# Shaping a minibinder against a Campylobacter excinuclease ATPase subunit

The target, an excinuclease ATPase subunit from Campylobacter (possibly a single domain of it): MKRILAVLLLICSFSAAKDEFYEHDIASALESKFAKKYLLKDISLQFSKQTDEELEPVKSQRRSNKYRAVEEDSFGDAVKDPRENNYKESCEYVFVKVLVDLQTAAKNAGKNSVVNIQGNFKDKLLDSKDKFQCVVGNMATAVALKANLK

The starting binder, a 66-residue minibinder: DLEKEYEEILEAAKKKDSLIDAQDLIDDRMNALFQEYEDEDFGDSELDKMMSALFDDIREWRKENQ

The predicted pose of the binder on its target:
Amino acid sequence: MKRILAVLLLICSFSAAKDEFYEHDIASALESKFAKKYLLKDISLQFSKQTDEELEPVKSQRRSNKYRAVEEDSFGDAVKDPRENNYKESCEYVFVKVLVDLQTAAKNAGKNSVVNIQGNFKDKLLDSKDKFQCVVGNMATAVALKANLK
Amino acid sequence: DLEKEYEEILEAAKKKDSLIDAQDLIDDRMNALFQEYEDEDFGDSELDKMMSALFDDIREWRKENQ
Repeated sequence: MKRILAVLLLICSFSAAKDEFYEHDIASALESKFAKKYLLKDISLQFSKQTDEELEPVKSQRRSNKYRAVEEDSFGDAVKDPRENNYKESCEYVFVKVLVDLQTAAKNAGKNSVVNIQGNFKDKLLDSKDKFQCVVGNMATAVALKANLK
Repeated sequence: DLEKEYEEILEAAKKKDSLIDAQDLIDDRMNALFQEYEDEDFGDSELDKMMSALFDDIREWRKENQ
């Protein structure tokens, strides 16, 4: 069952799926309850490409089912609908978890920071100091980042 | 195989103190599988369905075992 077919040729142009691509504020995510709960305190983060220094590359991506559902009270009335703000909470959750993956890689490599953080969902680059890209599909929300360890 | 992984993930999730922590475990374990299997169908894959089912199963289990 475990296949190791490295790659695939990617023919993602067949996505008839209604994937929605959103950009959300990095600052908001870094101030979120998720950042407070999960981010490592001693591994710094630097967004957007700032140097061409030859540094160890790293990447990570995640998808998650969390925070995507309408929340209702005991009477069935909606008290939260993630669609109203473009899945901001779900997007921030996944983004923070990917940042933790990168921080963990830095820590395991004996490094102190993750630099040049950029979006790279399906190898499409997003270089921004202010925004991250989040992809909301039928059953999951995804974020993909690449960076360097320093 | 995936059926064995499913049961192992579910049993580990049952040991968590809260639904939030259980679902965090499921997310972490499922994302390791997504990385391992190079899943091409974002949002509709077998692994996406597995993750959704695990979330439902742990929620139901906690309702009945609290």

The site centered on the target's strand from Q61 to N65, with K66 just beyond it. On one side lay the target's K37, Y38, Y93 and K97, facing several aspartates on binder helix 2. On the other lay the target's V135 to A142, which cradled F42 from the binder loop between helices 2 and 3. Binder helix 3 ran past the target's M139, R63 and N65.

Nothing was measured in a lab: all structures were computed, and each effect was judged from a model's rating of the predicted interface. Each variant was built on the best design so far, called the template, and compared with it.

## The central strand and the binder's N-terminus

The binder substitutions N31R and F34H were together predicted to destabilize the complex. N31 had rested against the target's R62 and hydrogen bonded to the backbone of R63. Arginine gave up that bond, reaching the target's S60 and D101 instead, and brought its positive charge close to R62. H34 still touched R63, as F34 had. The lost backbone bond and charge repulsion may have outweighed the new salt bridge with D101, though the histidine could share the blame.

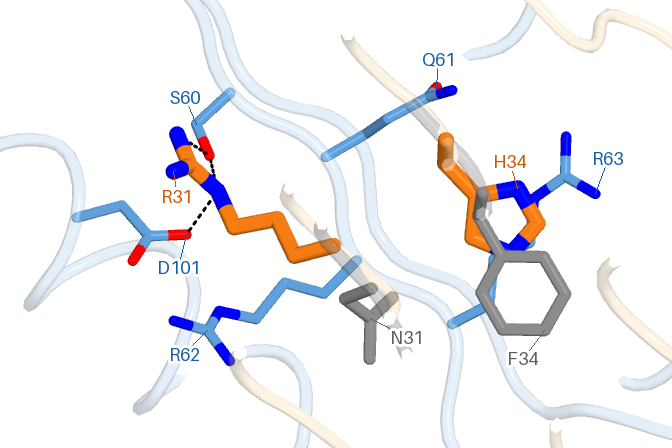
N31R and F34H beside target S60 to R63 and D101, with old side chains in gray, new ones in orange and target residues in blue. In every panel, a dashed line is a polar contact in that particular model; the description keeps to bonds found in a majority of the models.

With M51E, on helix 3, predicted affinity was lower. The methionine had lain across the target's R63, S64 and N65. The variant could not be placed reliably on the target, so its contacts are unknown. A carboxylate is costly to shield from water, which may make it a poor replacement for a nonpolar side chain here, even beside an arginine.

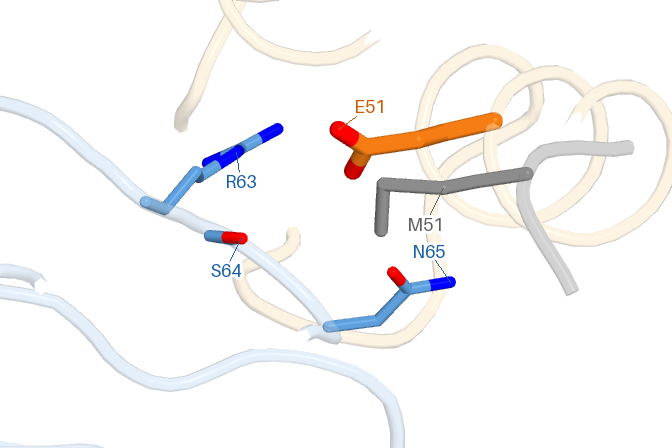
M51E with target residues R63, S64 and N65.

D1N was predicted to be neutral. Neither aspartate nor asparagine made a lasting target contact from the binder's N-terminus, so removing this charge apparently mattered little. Binder M51 lost touch with the target's N65, without evident cost.

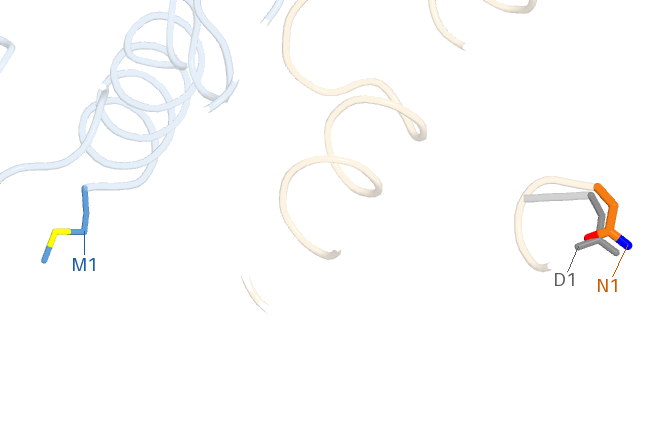
D1N with the target's M1.

Combining N31D with F55H was predicted to be deleterious, and no dependable binding geometry emerged. Aspartate lacks the amide NH₂ with which N31 could donate a hydrogen bond to the target's R63 backbone. On helix 3, histidine put a more polar ring where F55 had leaned on the target's N65 and K66. Either change could have been responsible.

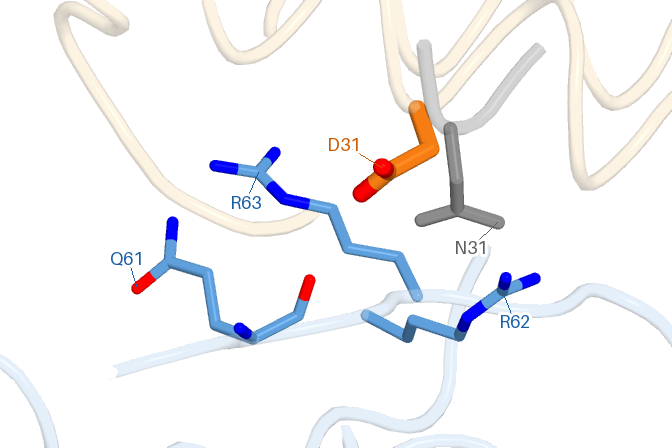
N31D with target residues Q61, R62 and R63.

## The flanks at K66 and M139

I20E, on helix 2, was predicted to stabilize the complex. The isoleucine had only grazed the target's K37 and K66. Glutamate hydrogen bonded to the target's Y67 and made a backbone hydrogen bond with K66, while binder D24 switched its salt bridge from K66 to K97. An acidic residue probably suited this polar, lysine-rich edge better than an underused hydrophobic one. This variant became the template.

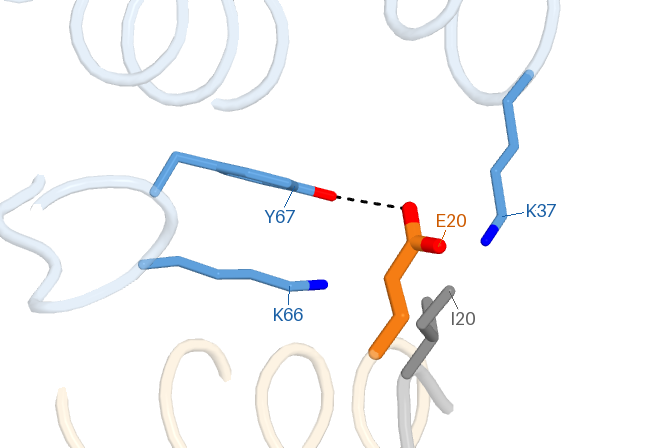
I20E with target residues K37, K66 and Y67.

Predicted affinity was much lower with D48W and S52F, both on helix 3. D48 had formed a salt bridge with the target's R63, whereas tryptophan simply lay against R63 and A140. S52 had scarcely reached the target's N65; phenylalanine contacted both N65 and M139, while binder K49 lost its contact with M139. Binder D39 gained a salt bridge to R63, but the added contacts evidently did not compensate for losing the acid, accommodating two large rings, or both.

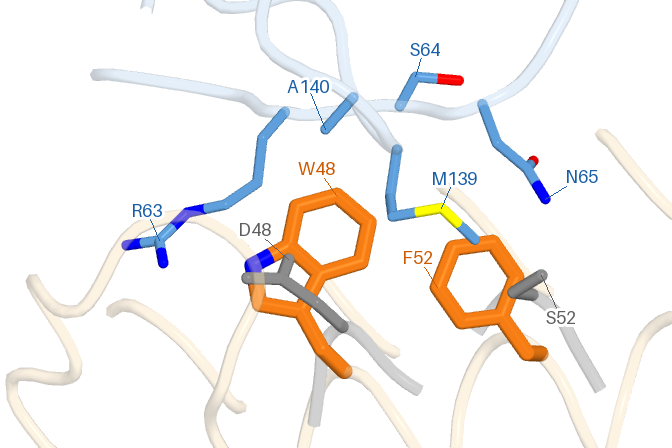
D48W and S52F with target R63 to N65, M139 and A140.

The pair E20D and D27S was predicted to destabilize the complex. D20 kept the glutamate's hydrogen bonds and added salt bridges to the target's K37 and K66. In contrast, S27 barely reached the target, giving up the hydrogen bonds D27 had made to S64 and Y93. That points to serine being too short for position 27, although neither substitution was tried alone.

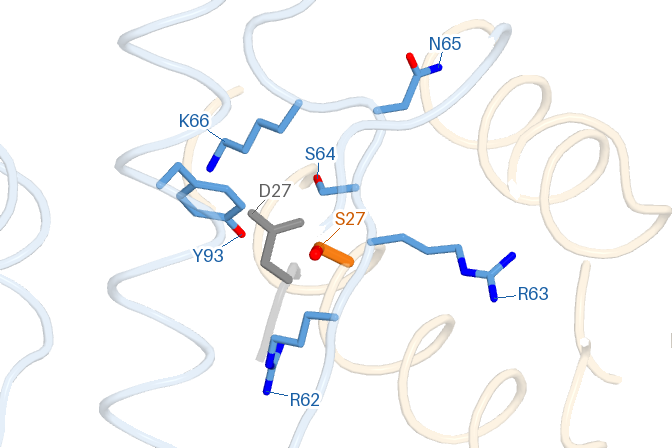
D27S with target R62 to K66 and Y93.

G43S, in the binder loop, left predicted affinity about the same. The template's glycine had only fleeting contact with the target's R63, N138 and M139, and serine just brushed the target's D19. The salt bridge from binder D39 to R63 appeared again. The loop seemed able to accept a small side chain without profiting from it.

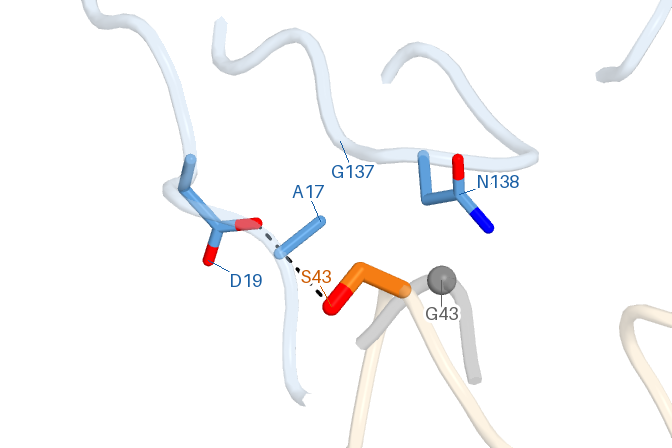
G43S with target A17, D19, G137 and N138, the old binder laid onto the new pose.

## Between N65, Y93 and K97

Together, D28Q and F55P were predicted to be strongly deleterious. D28, on helix 2, had formed salt bridges with the target's R62 and K97, while uncharged glutamine held no stable contact. Proline retained the phenylalanine's contact with the target's N65 but not K66, and may have distorted helix 3, since it lacks a backbone NH. Binder E20 also lost its hydrogen bonds, and D21 its salt bridge to K37, suggesting a disturbance well beyond the substituted positions.

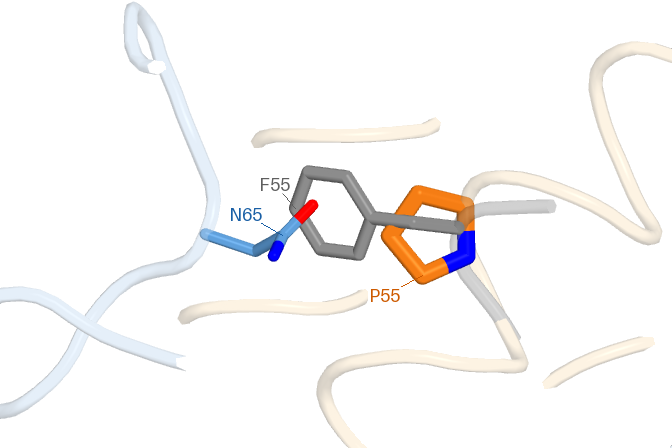
F55P with the target's N65, the old binder laid onto the new pose.

Q35A with M51F lowered predicted affinity. Q35, on helix 2, had been marginal, skimming the target's S60 and Q61, and alanine made no persistent contact. F51 stayed against the target's R63 and S64 but lost N65. Meanwhile, binder D24 left Y38 and K97 for K37 and K66, and D21 lost its salt bridge. A rigid ring may have fitted the strand less well than flexible methionine, though Q35A could have contributed.

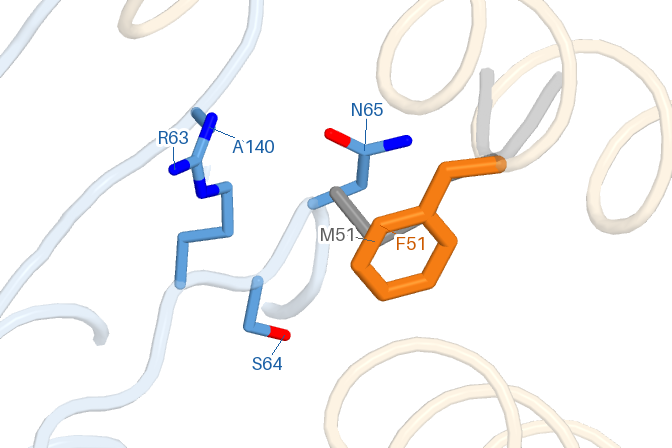
M51F with target R63 to N65 and A140.

D27G and F55L were jointly predicted to destabilize the complex severely, leaving the binder's placement uncertain. Glycine removed the side chain that had hydrogen bonded to the target's S64 and Y93, and it also tends to loosen helices. Leucine kept position 55 nonpolar but changed the shape presented to the target's N65 and K66. Their separate effects could not be resolved.

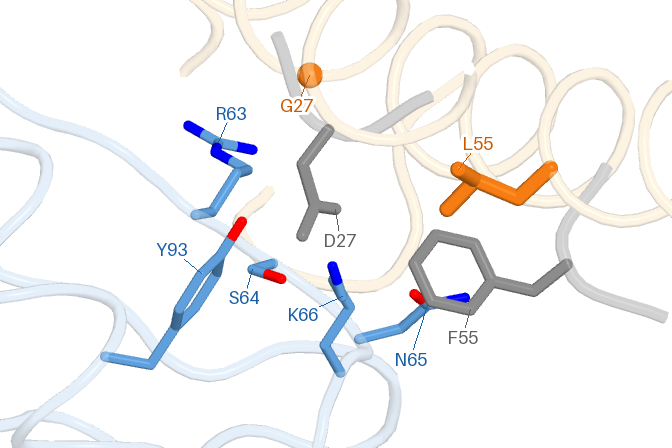
D27G and F55L with target R63 to K66 and Y93.

Predicted affinity was higher with D27N and S52K. Asparagine preserved the aspartate's hydrogen bonds to the target's S64 and Y93, and now rested against Y93 instead of S64. This suggested that position 27 needed reach and hydrogen bonding more than charge. Lysine extended to the target's N65 and M139, which serine had largely missed. Binder D39 paired with R63, but it had also done so in rejected variants, so that bridge was an unlikely explanation by itself. Both substitutions joined E20 in the template.

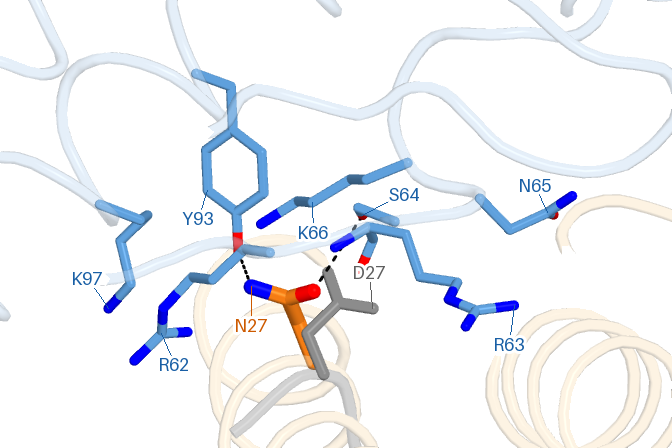
D27N with target R62 to K66, Y93 and K97.

## Around R63 and its neighbors

E40T, in the binder loop, was predicted to have little effect. Glutamate and threonine both sat at the fringe of the target's R63. The acid had formed no salt bridge there, so there was presumably little to lose, and the template kept E40.

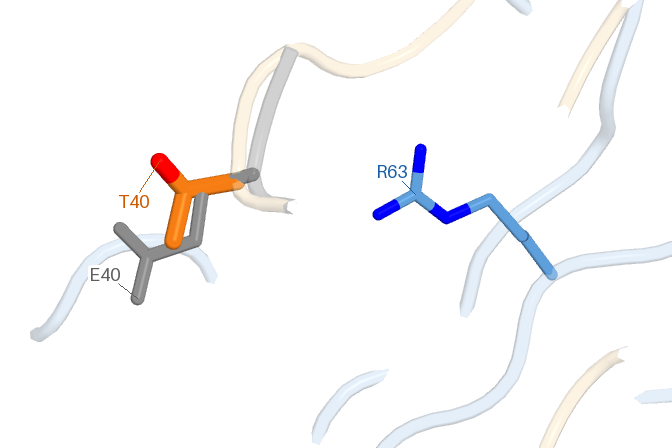
E40T with the target's R63.

F34M was predicted to be neutral. Methionine lay against the target's R63 as phenylalanine had, while binder S45 gained a hydrogen bond to that arginine and D48 made closer contact with it. An aromatic ring was apparently not essential for covering R63. With no clear gain, F34 stayed.

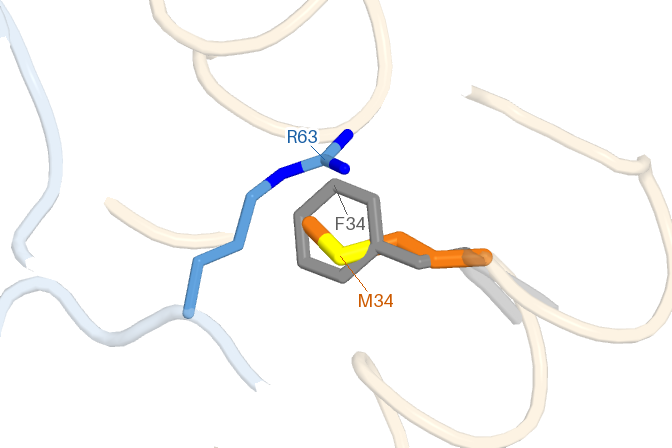
F34M with the target's R63.

The combination of E5A and F55I was predicted to be beneficial. Position 5, on helix 1, had no regular target contact before or after. Isoleucine kept the contact with the target's N65 but let go of K66. Binder E20 and Q23 also lost contacts with K66, and N27 lost its hydrogen bond to S64. These losses do not explain the gain. Position 55 was the likelier source because it touched the target, but alanine could have helped by favoring the helix. Both substitutions were carried forward.

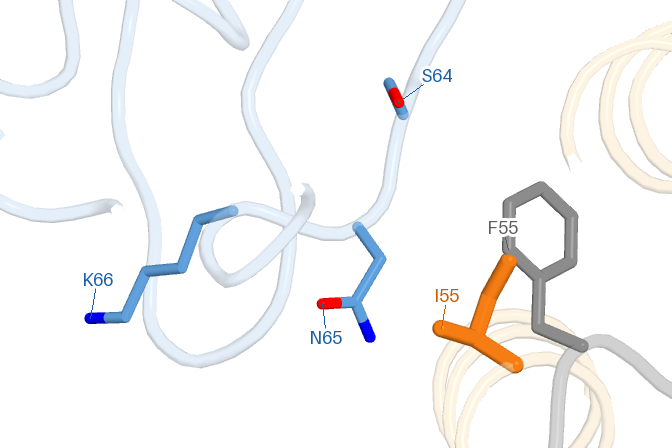
F55I with target residues S64, N65 and K66.

D28I with F34I gave far lower predicted affinity and no trustworthy pose. Isoleucine at 28 could not replace the salt bridges to the target's R62 and K97. At 34, its branched shape may have covered R63 less well than phenylalanine or methionine. Both variants that removed D28 fared much worse, which implicated that acid, although each carried a second substitution.

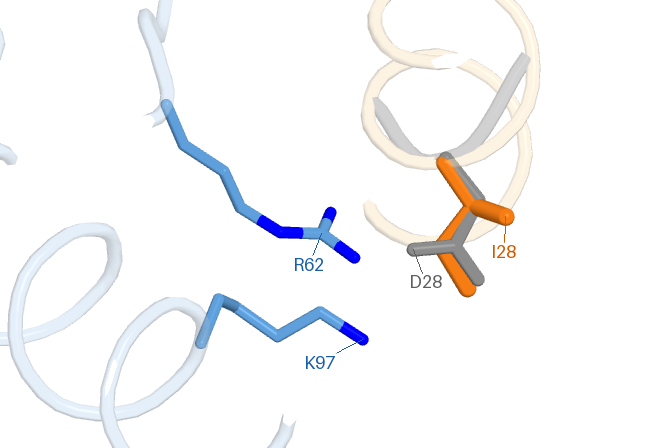
D28I with target R62 and K97, the variant laid onto the earlier design's pose.

## What the target wants

The best design carried E5A, I20E, D27N, S52K and F55I. Its predicted affinity was far higher than that of the starting binder, and its interface was modelled with confidence.

Its sequence: DLEKAYEEILEAAKKKDSLEDAQDLINDRMNALFQEYEDEDFGDSELDKMMKALIDDIREWRKENQ

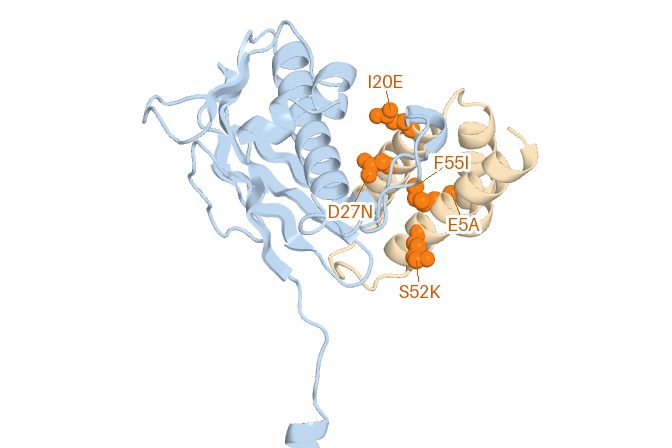
The final complex, with the target in pale blue, the binder in pale orange and side chains that differ from the start as orange spheres.

The predictions favored acids facing the target's basic residues: binder D21 at K37, D24 at K97, D28 between R62 and K97, and D39 and D48 at R63. They also favored amides along the central strand, where binder N27 and N31 both ended up hydrogen bonded to the R63 backbone. Glutamate was preferred to isoleucine at binder position 20, although it was no longer a steady contact in the final model.

Nonpolar binder side chains supplied the rest of the core: phenylalanine or methionine at 34 over R63, methionine at 51 against R63 and S64, and isoleucine at 55 against N65. Binder F42 sat among the target's F121, V135, V136, A140 and A142, though it was never varied. Binder positions 1, 40 and 43 tolerated the modest changes tried.

The clearest thing to avoid, by these predictions, was an acid at binder position 51. Paired substitutions also cautioned against removing D28, shrinking residue 27, replacing N31 with a charged residue, placing large rings at 48, 51 or 52, and putting histidine or proline at 55. Even leucine at 55 remained doubtful, having been tried only alongside D27G.